# A minibinder against gluconokinase

A phenylalanine in the last helix of gluconokinase from a Xanthomonadales bacterium offered a broad, greasy ring to a 68-residue minibinder. All structures and effects on binding described here came from computation, not experiment.

Target sequence: MNGLAARAHDDAPVIVVMGVSGCGKSTLAKWLAVHFGLTLIEADDHHSAANRAHMAAGLALTDAMREPFVRSLCRAIGSERGGCVVAFSALRRTHRQRLRALGRPLLFLHLDIDRSRAEQQLRARRGHFMPASLVNSQFDALESADGEPDVQILPVDASASELARRAILRIEPFLQQRFDALGGAAP

Starting binder: MKKKLTKEEIKKIMKEFMRRGYNLPPEVMIKLLKRSMEKNGLEVIDDEEFYKEAFEEMLKEYKEEKKK

Modelled complex:
């Protein structure tokens, strides 16, 4: 039994870049993963071909259709020995709670984008499997994170580089708290 | 006069952070470390090369410890 590895696994941070499709989750998550030296996990890679086809047809996924996807994603995060940045919509409170149940230090960054800008960004992207028509279902599915202290809002109202700068400023205190806890054992 | 940590004490803290999965780039780890030292009333040495050397030495030692 590798007890030290289990403790390192339990302490390694998870930073979730969340929000509706079209908000720029993957772009920001890539920047943050490079900046902090963390593994990038792209939630969209965990959808089945059937789920992708369903969304490409303009149809919203049911909770039952999402379950294998959420399970696969949680398994990948839970198996990551080091810290990670996760690009994941996390629109439902139950999905956010599933991630909390992994027991890792966790921060959600909610990329808060308005409907029209999300539609614009999705229409501009070729090869994206979610049609812009599903944007409304995404906003309908988004459950408020009011009262969830591990969720911080980042308005999508600036350049990608400025958004990255703001995200870094939110992540640094989160990492600092973990670092300060280790400093309490200083000689 | 504030207490100074030795280079070895700093490397020990950096290694523990690595072991817990915070495999951070040196500039990020050093920034967080300096802030923690300030919060704890420890002297932060005004020599960036000192911290870069500590990180490089720590990383070499950490990699050797992971070998068998």
């Amino acid at each position: 039994m590798n007890g030290l590895a289990a403790r390192a696994h339990d302490d390694a941070p998870v930073i979730v870049v969340m929000g509706v499709s079209g908000c720029g989750k993957s772009t920001l998550a890539k920047w943050l993963a490079v900046h902090f030296g963390l593994t990038l996990i792209e939630a969209d890679d965990h959808h089945s071909a059937a789920n992708r086809a369903h969304m490409a047809a303009g149809l919203a996924l049911t909770d039952a259709m999402r379950e294998p996807f959420v399970r696969s994603l949680c398994r990948a995060i839970g198996s990551e020995r080091g810290g990670c940045v996760v690009a994941f919509s996390a629109l439902r409170r139950t999905h956010r709670q599933r991630l909390r149940a992994l027991g890792r230090p966790l921060l959600f960054l909610h990329l808060d984008i308005d409907r029209s800008r999300a539609e614009q960004q999705l229409r501009a992207r070729r090869g994206h499997f979610m049609p812009a028509s599903l944007v409304n279902s995404q906003f309908d599915a988004l459950e408020s994170a009011d009262g969830e202290p591990d969720v911080q809002i980042l308005p999508v109202d600036a350049s990608a580089s400025e958004l990255a700068r703001r995200a870094i400023l939110r992540i640094e205190p989160f990492l600092q708290q973990r670092f300060d806890a280790l400093g309490g054992a200083a000689p | 006069m504030k207490k100074k940590l030795t280079k070895e004490e700093i490397k020990k803290i950096m290694k523990e952070f690595m072991r817990r999965g915070y495999n951070l780039p040196p500039e990020v780890m050093i920034k967080l470390l300096k802030r923690s030292m300030e919060k704890n009333g420890l002297e932060v040495i005004d020599d960036e090369e000192f911290y870069k050397e500590a990180f490089e030495e720590m990383l070499k030692e950490y990699k050797e410890e992971k070998k068998k």

That ring, the target's Phe179, lay against the binder's first and second helices, while the loop between them reached toward the target's Asp11 and Gly83. Every swap was made in the binder and compared with the running best, initially this starting design.

## Round 1

Here isoleucine 13 to phenylalanine kept predicted binding steady and was not adopted. In the first helix, Ile13 had touched the target's Phe179 and Ala186, whereas the ring met Gly183. The binder's Glu16 also left the target's Leu182. Extra hydrophobic bulk apparently just traded contacts.

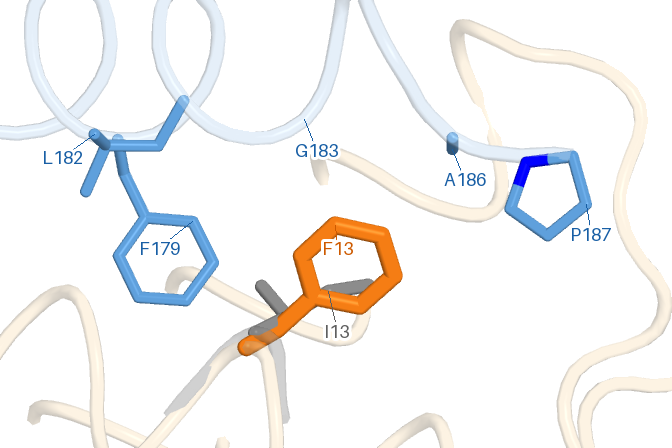
Isoleucine 13 to phenylalanine near the target's Phe179, Gly183 and Ala186, with the old side chain gray, the new one orange and target residues blue. The close-ups each come from a single predicted structure, whose polar contacts are dashed; the discussion ignores those that don't recur across predictions.

## Round 2

Per the model, leucine 32 to glutamate probably lowered affinity sharply. Leu32, in the second helix, had rested against the target's Gln176 and Phe179, with a backbone hydrogen bond to Gln176. The variant could not be placed reliably, perhaps because a charge suited this greasy patch poorly.

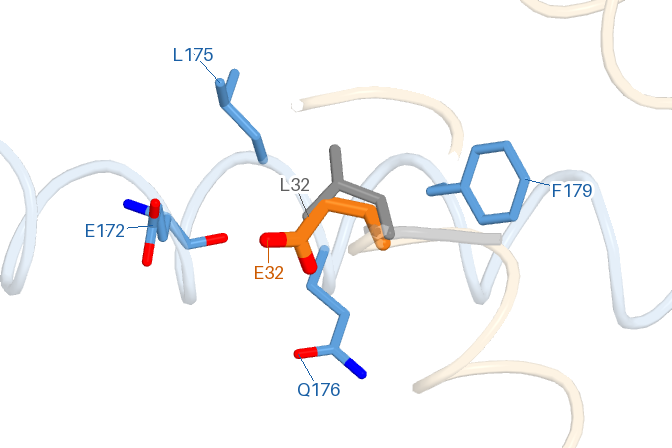
Leucine 32 to glutamate beside the target's Gln176 and Phe179.

## Round 3

With arginine 35 to lysine and glutamate 53 to lysine, the binder was predicted to associate about as readily as the running best, so neither was kept. Lys35 still touched the target's Gln176 but lacked arginine's salt bridge to Glu172, suggesting that this bridge mattered little. Position 53, in the third helix, had no lasting target contact either way.

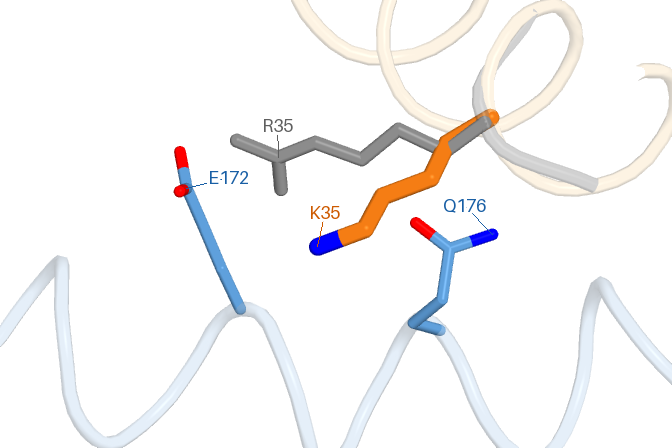
Arginine 35 to lysine beside the target's Glu172 and Gln176.

## Round 4

For leucine 32 to glycine, the computed verdict was strongly unfavorable, and the binder's placement became uncertain. Glycine left no side chain to cover the target's Phe179, and its flexibility may also have loosened the helix.

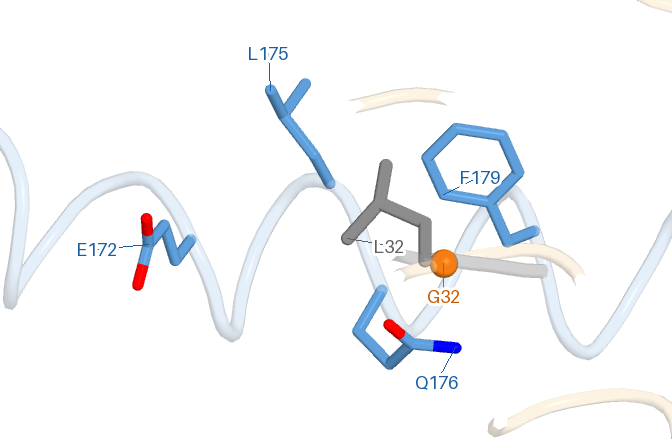
Leucine 32 to glycine near the target's Leu175, Gln176 and Phe179.

## Round 5

Predicted affinity after serine 36 to valine stood below that of the running best. Ser36, in the second helix, had touched the target's Phe179 and hydrogen-bonded to Asp180. No dependable arrangement emerged, but valine lacks the hydroxyl for that bond, and its branching may have crowded the site.

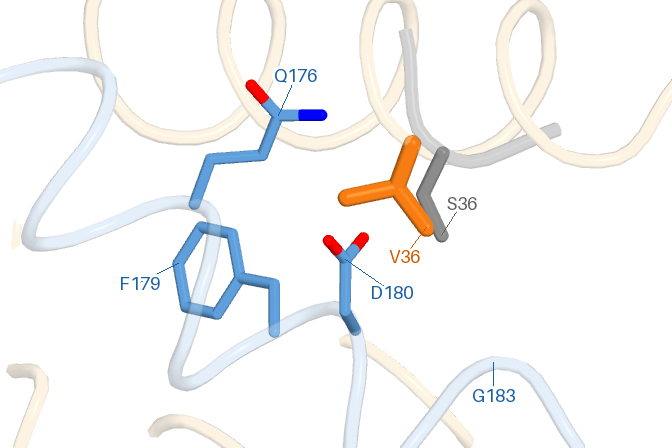
Serine 36 to valine beside the target's Phe179 and Asp180.

## Round 6

The modelled interface after glycine 21 to serine was plausibly much less stable, with no clear binding geometry. In the loop, Gly21 had made a backbone-to-backbone hydrogen bond with the target's Gly83. Glycine readily adopts backbone angles that strain other residues, which this turn may have required.

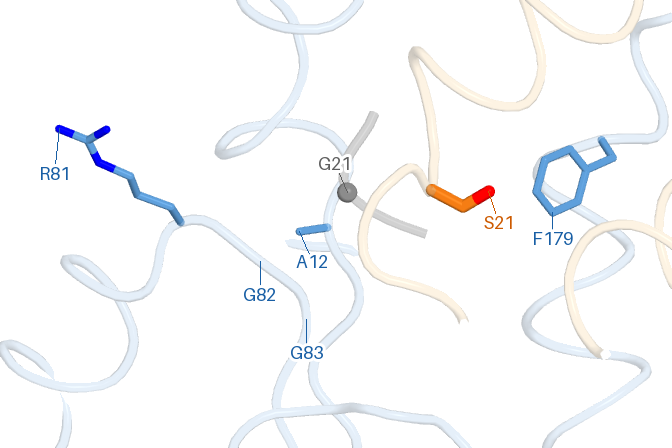
Glycine 21 to serine near the target's Gly82 and Gly83.

## Round 7

Here glutamate 16 to tryptophan left predicted binding about unchanged and was set aside. Both side chains met the target's Leu182 from the first helix, so the larger ring found no new partner.

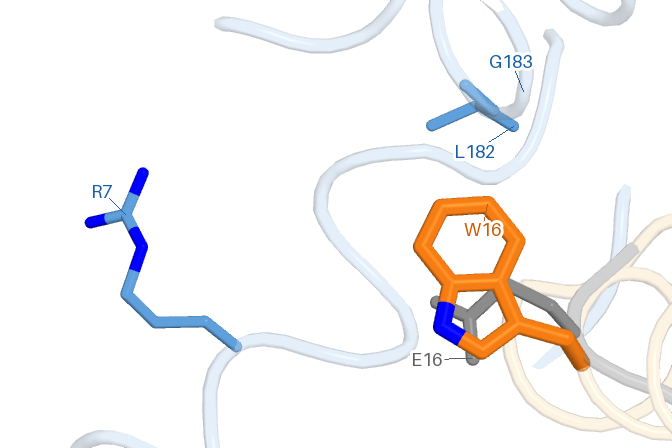
Glutamate 16 to tryptophan beside the target's Leu182.

## Round 8

Per the model, leucine 32 to alanine probably reduced affinity, though less severely than glutamate or glycine had. The binder's position was again unresolved. Alanine is nonpolar and favors helices, so its shortfall suggested that leucine's reach toward the target's Phe179 mattered too.

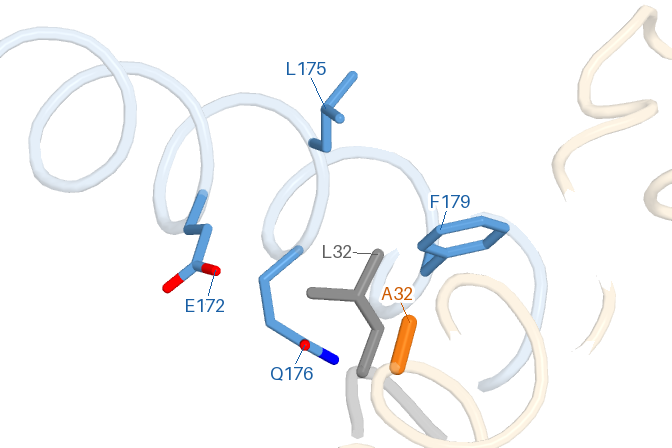
Leucine 32 to alanine near the target's Gln176 and Phe179.

## Round 9

With glycine 21 to methionine, the binder was expected to associate less readily, and no trustworthy complex emerged. Methionine cost less than the smaller serine, so bulk alone could not explain the losses. A need for glycine's backbone freedom beside the target's Gly83 fitted both, without explaining their order.

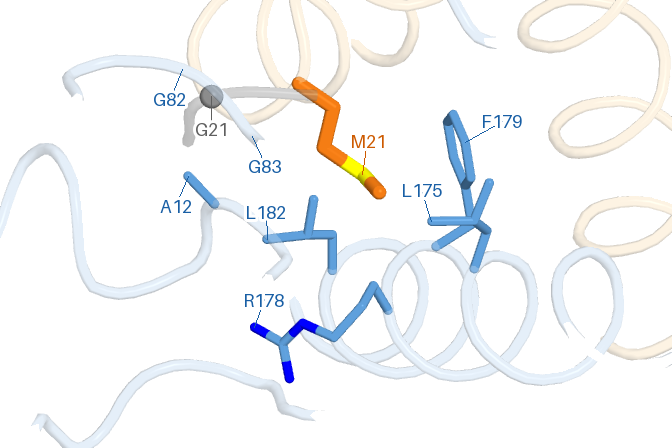
Glycine 21 to methionine near the target's Ala12 and Gly83.

## Round 10

For leucine 33 to asparagine together with serine 36 to alanine, the computed verdict was unfavorable. Both original residues had touched the target's Phe179. Asparagine made one position polar, while alanine removed the hydroxyl available to the target's Asp180. The docking was uncertain, and neither swap could be blamed alone.

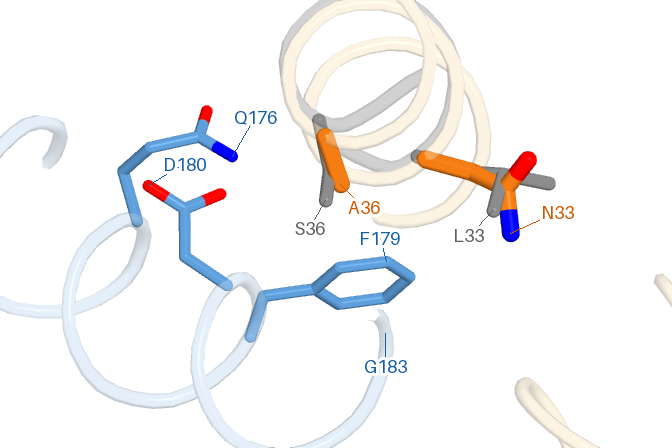
Leucine 33 to asparagine and serine 36 to alanine near the target's Phe179 and Asp180.

## Round 11

Predicted affinity after tyrosine 22 to threonine fell below that of the running best. From the loop, Tyr22 had lain against the target's Asp11, Pro13, Leu175 and Arg178 and hydrogen-bonded to the Asp11 backbone. The variant had no reliable placement, and threonine was presumably too short to span that surface.

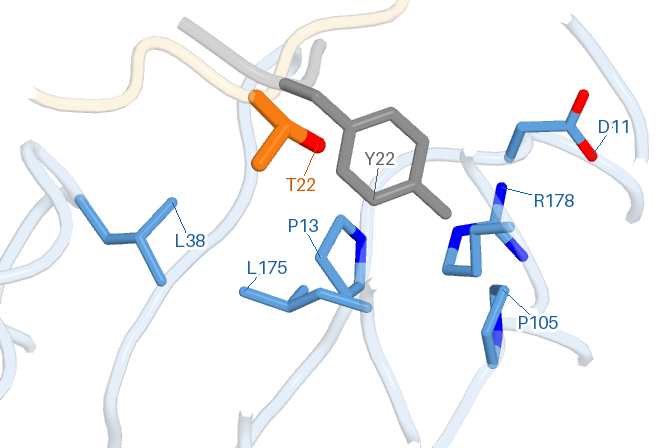
Tyrosine 22 to threonine among the target's Asp11, Pro13, Leu175 and Arg178.

## Round 12

The modelled interface after isoleucine 13 to lysine was plausibly much more stable, and this variant became the running best. Lys13 gave up isoleucine's contact with the target's Phe179, instead lying against Ala185 and hydrogen-bonding to the Ala186 backbone.

The binder's Ser36 and Met37 also gained contact with the target's Ala185, Ser36 adding a hydrogen bond to its backbone, while Glu16 left the target's Leu182. A long side chain with a polar tip may have secured the target's tail in a way that phenylalanine could not.

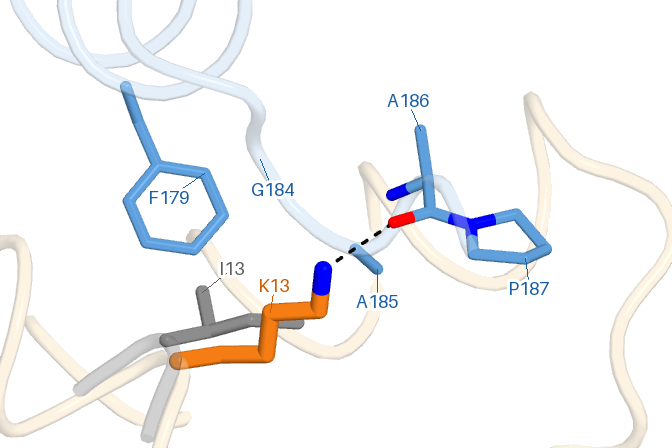
Isoleucine 13 to lysine beside the target's Ala185 and Ala186.

## Round 13

Here proline 25 to arginine raised predicted binding and was carried forward with Lys13. Arg25, in the loop, kept proline's contacts with the target's Phe36 and Gly37, reached His35, and hydrogen-bonded to the backbones of His35 and Phe36. The binder's Leu24 also met the target's Leu38. Unlike proline, arginine has a backbone NH to donate, which probably suited the exposed carbonyls at this target helix's end.

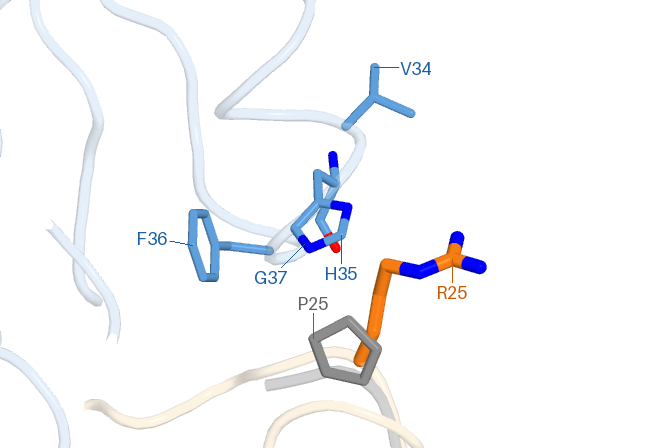
Proline 25 to arginine beside the target's His35, Phe36 and Gly37.

## Round 14

Per the model, leucine 33 to phenylalanine probably weakened binding greatly. Leu33 had touched the target's Phe179 and Ala185, but the ring held no consistent contact. The binder's Leu24 and Met29 now met Phe179, and its Tyr22 lost the target's Leu182 and gained Ala12. Backbone hydrogen bonds from the binder's Arg20 and Gly21 to the target's Ala12 and Gly83 disappeared. The ring seemingly fitted badly enough to shift the loop.

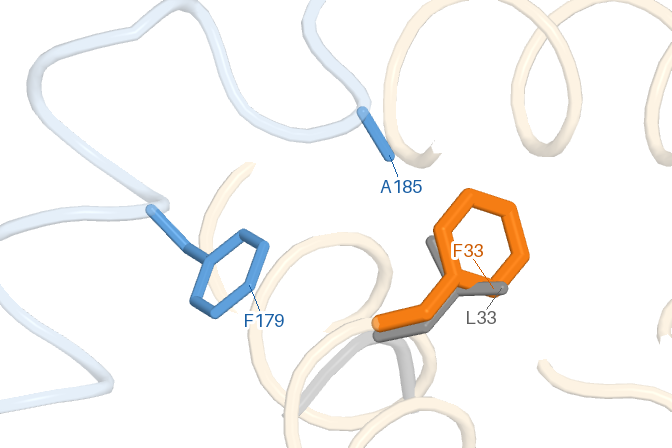
Leucine 33 to phenylalanine near the target's Phe179 and Ala185.

## Round 15

With glutamate 38 to lysine, the binder was predicted to associate about as readily as before, and the swap was dropped. Neither residue engaged the target from this spot in the second helix, which likely made the charge reversal harmless.

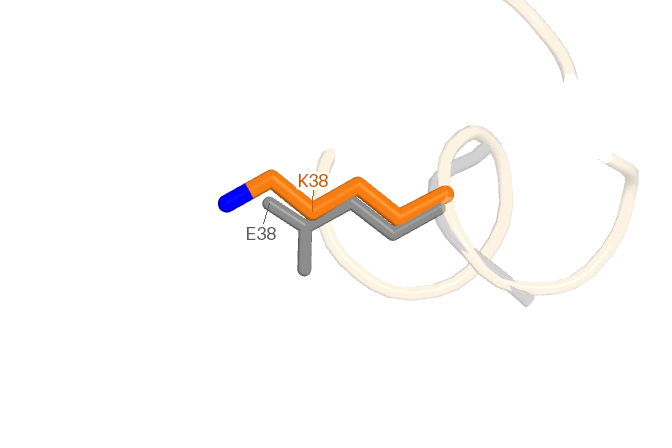
Glutamate 38 to lysine, with no target residue close enough to draw.

## Round 16

For arginine 35 to threonine, the computed verdict was neutral, so arginine stayed. Like lysine earlier, threonine retained contact with the target's Gln176 without bridging to Glu172. That salt bridge again looked dispensable, as solvent-exposed ones often are.

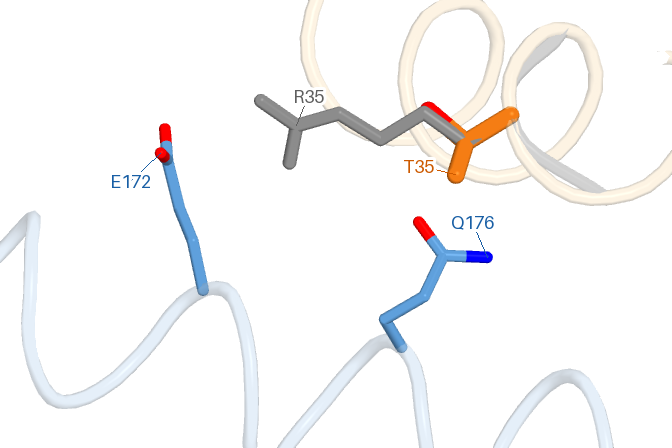
Arginine 35 to threonine beside the target's Glu172 and Gln176.

## Round 17

Predicted affinity after tyrosine 22 to tryptophan and leucine 24 to isoleucine stood above that of the running best, and both were kept. By this stage Tyr22 had been touching the target's Pro13 and Leu182 and hydrogen-bonding to the Asp11 backbone. Trp22 preserved these contacts and added Leu175, Arg178 and Phe179. Ile24 only grazed the target's Phe36, Gly37 and Leu38, where leucine had rested against Leu38.

The binder's Arg20 and Arg25 lost hydrogen bonds to the target's Ala12 and His35 backbones, respectively. Broader coverage by tryptophan was a plausible reason for the gain, but neither swap was tested alone.

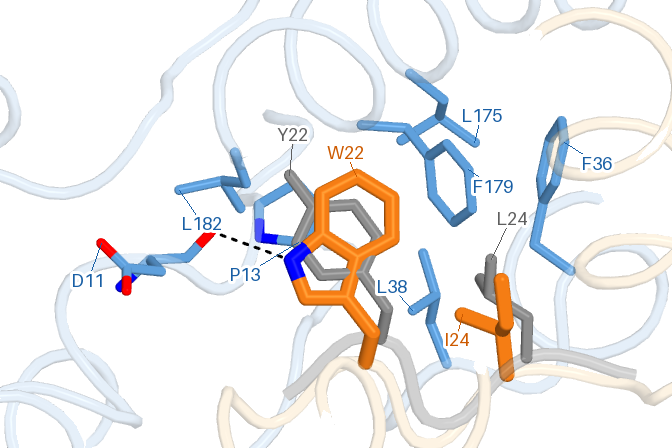
Tyrosine 22 to tryptophan and leucine 24 to isoleucine near the target's Pro13, Leu38, Leu175 and Phe179.

## What the target wanted

The best design carried Lys13, Trp22, Ile24 and Arg25. Its interface was confidently modelled, and its predicted binding far exceeded that of the start.

Final binder: MKKKLTKEEIKKKMKEFMRRGWNIRPEVMIKLLKRSMEKNGLEVIDDEEFYKEAFEEMLKEYKEEKKK

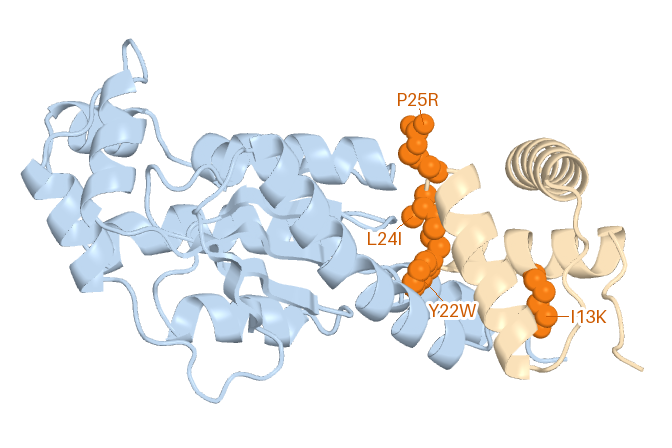
The final complex, with the target pale blue, the binder pale orange and side chains differing from the start as orange spheres.

The predictions favored a hydrophobic core around the target's Phe179, with leucines at binder positions 32 and 33 and a large aromatic at 22. Around it, they favored binder residues able to hydrogen-bond to the target's backbone: Lys13 at the tail, Gly21 at Gly83, Arg25 at Phe36, and the small Ser36, which also reached Asp180. Binder positions 16, 35 and 38 tolerated the swaps tried without apparent gain.

The predictions argued against shrinking or charging the binder's Leu32, enlarging Leu33 to phenylalanine, replacing Gly21, shortening the aromatic at 22, or putting valine in place of Ser36.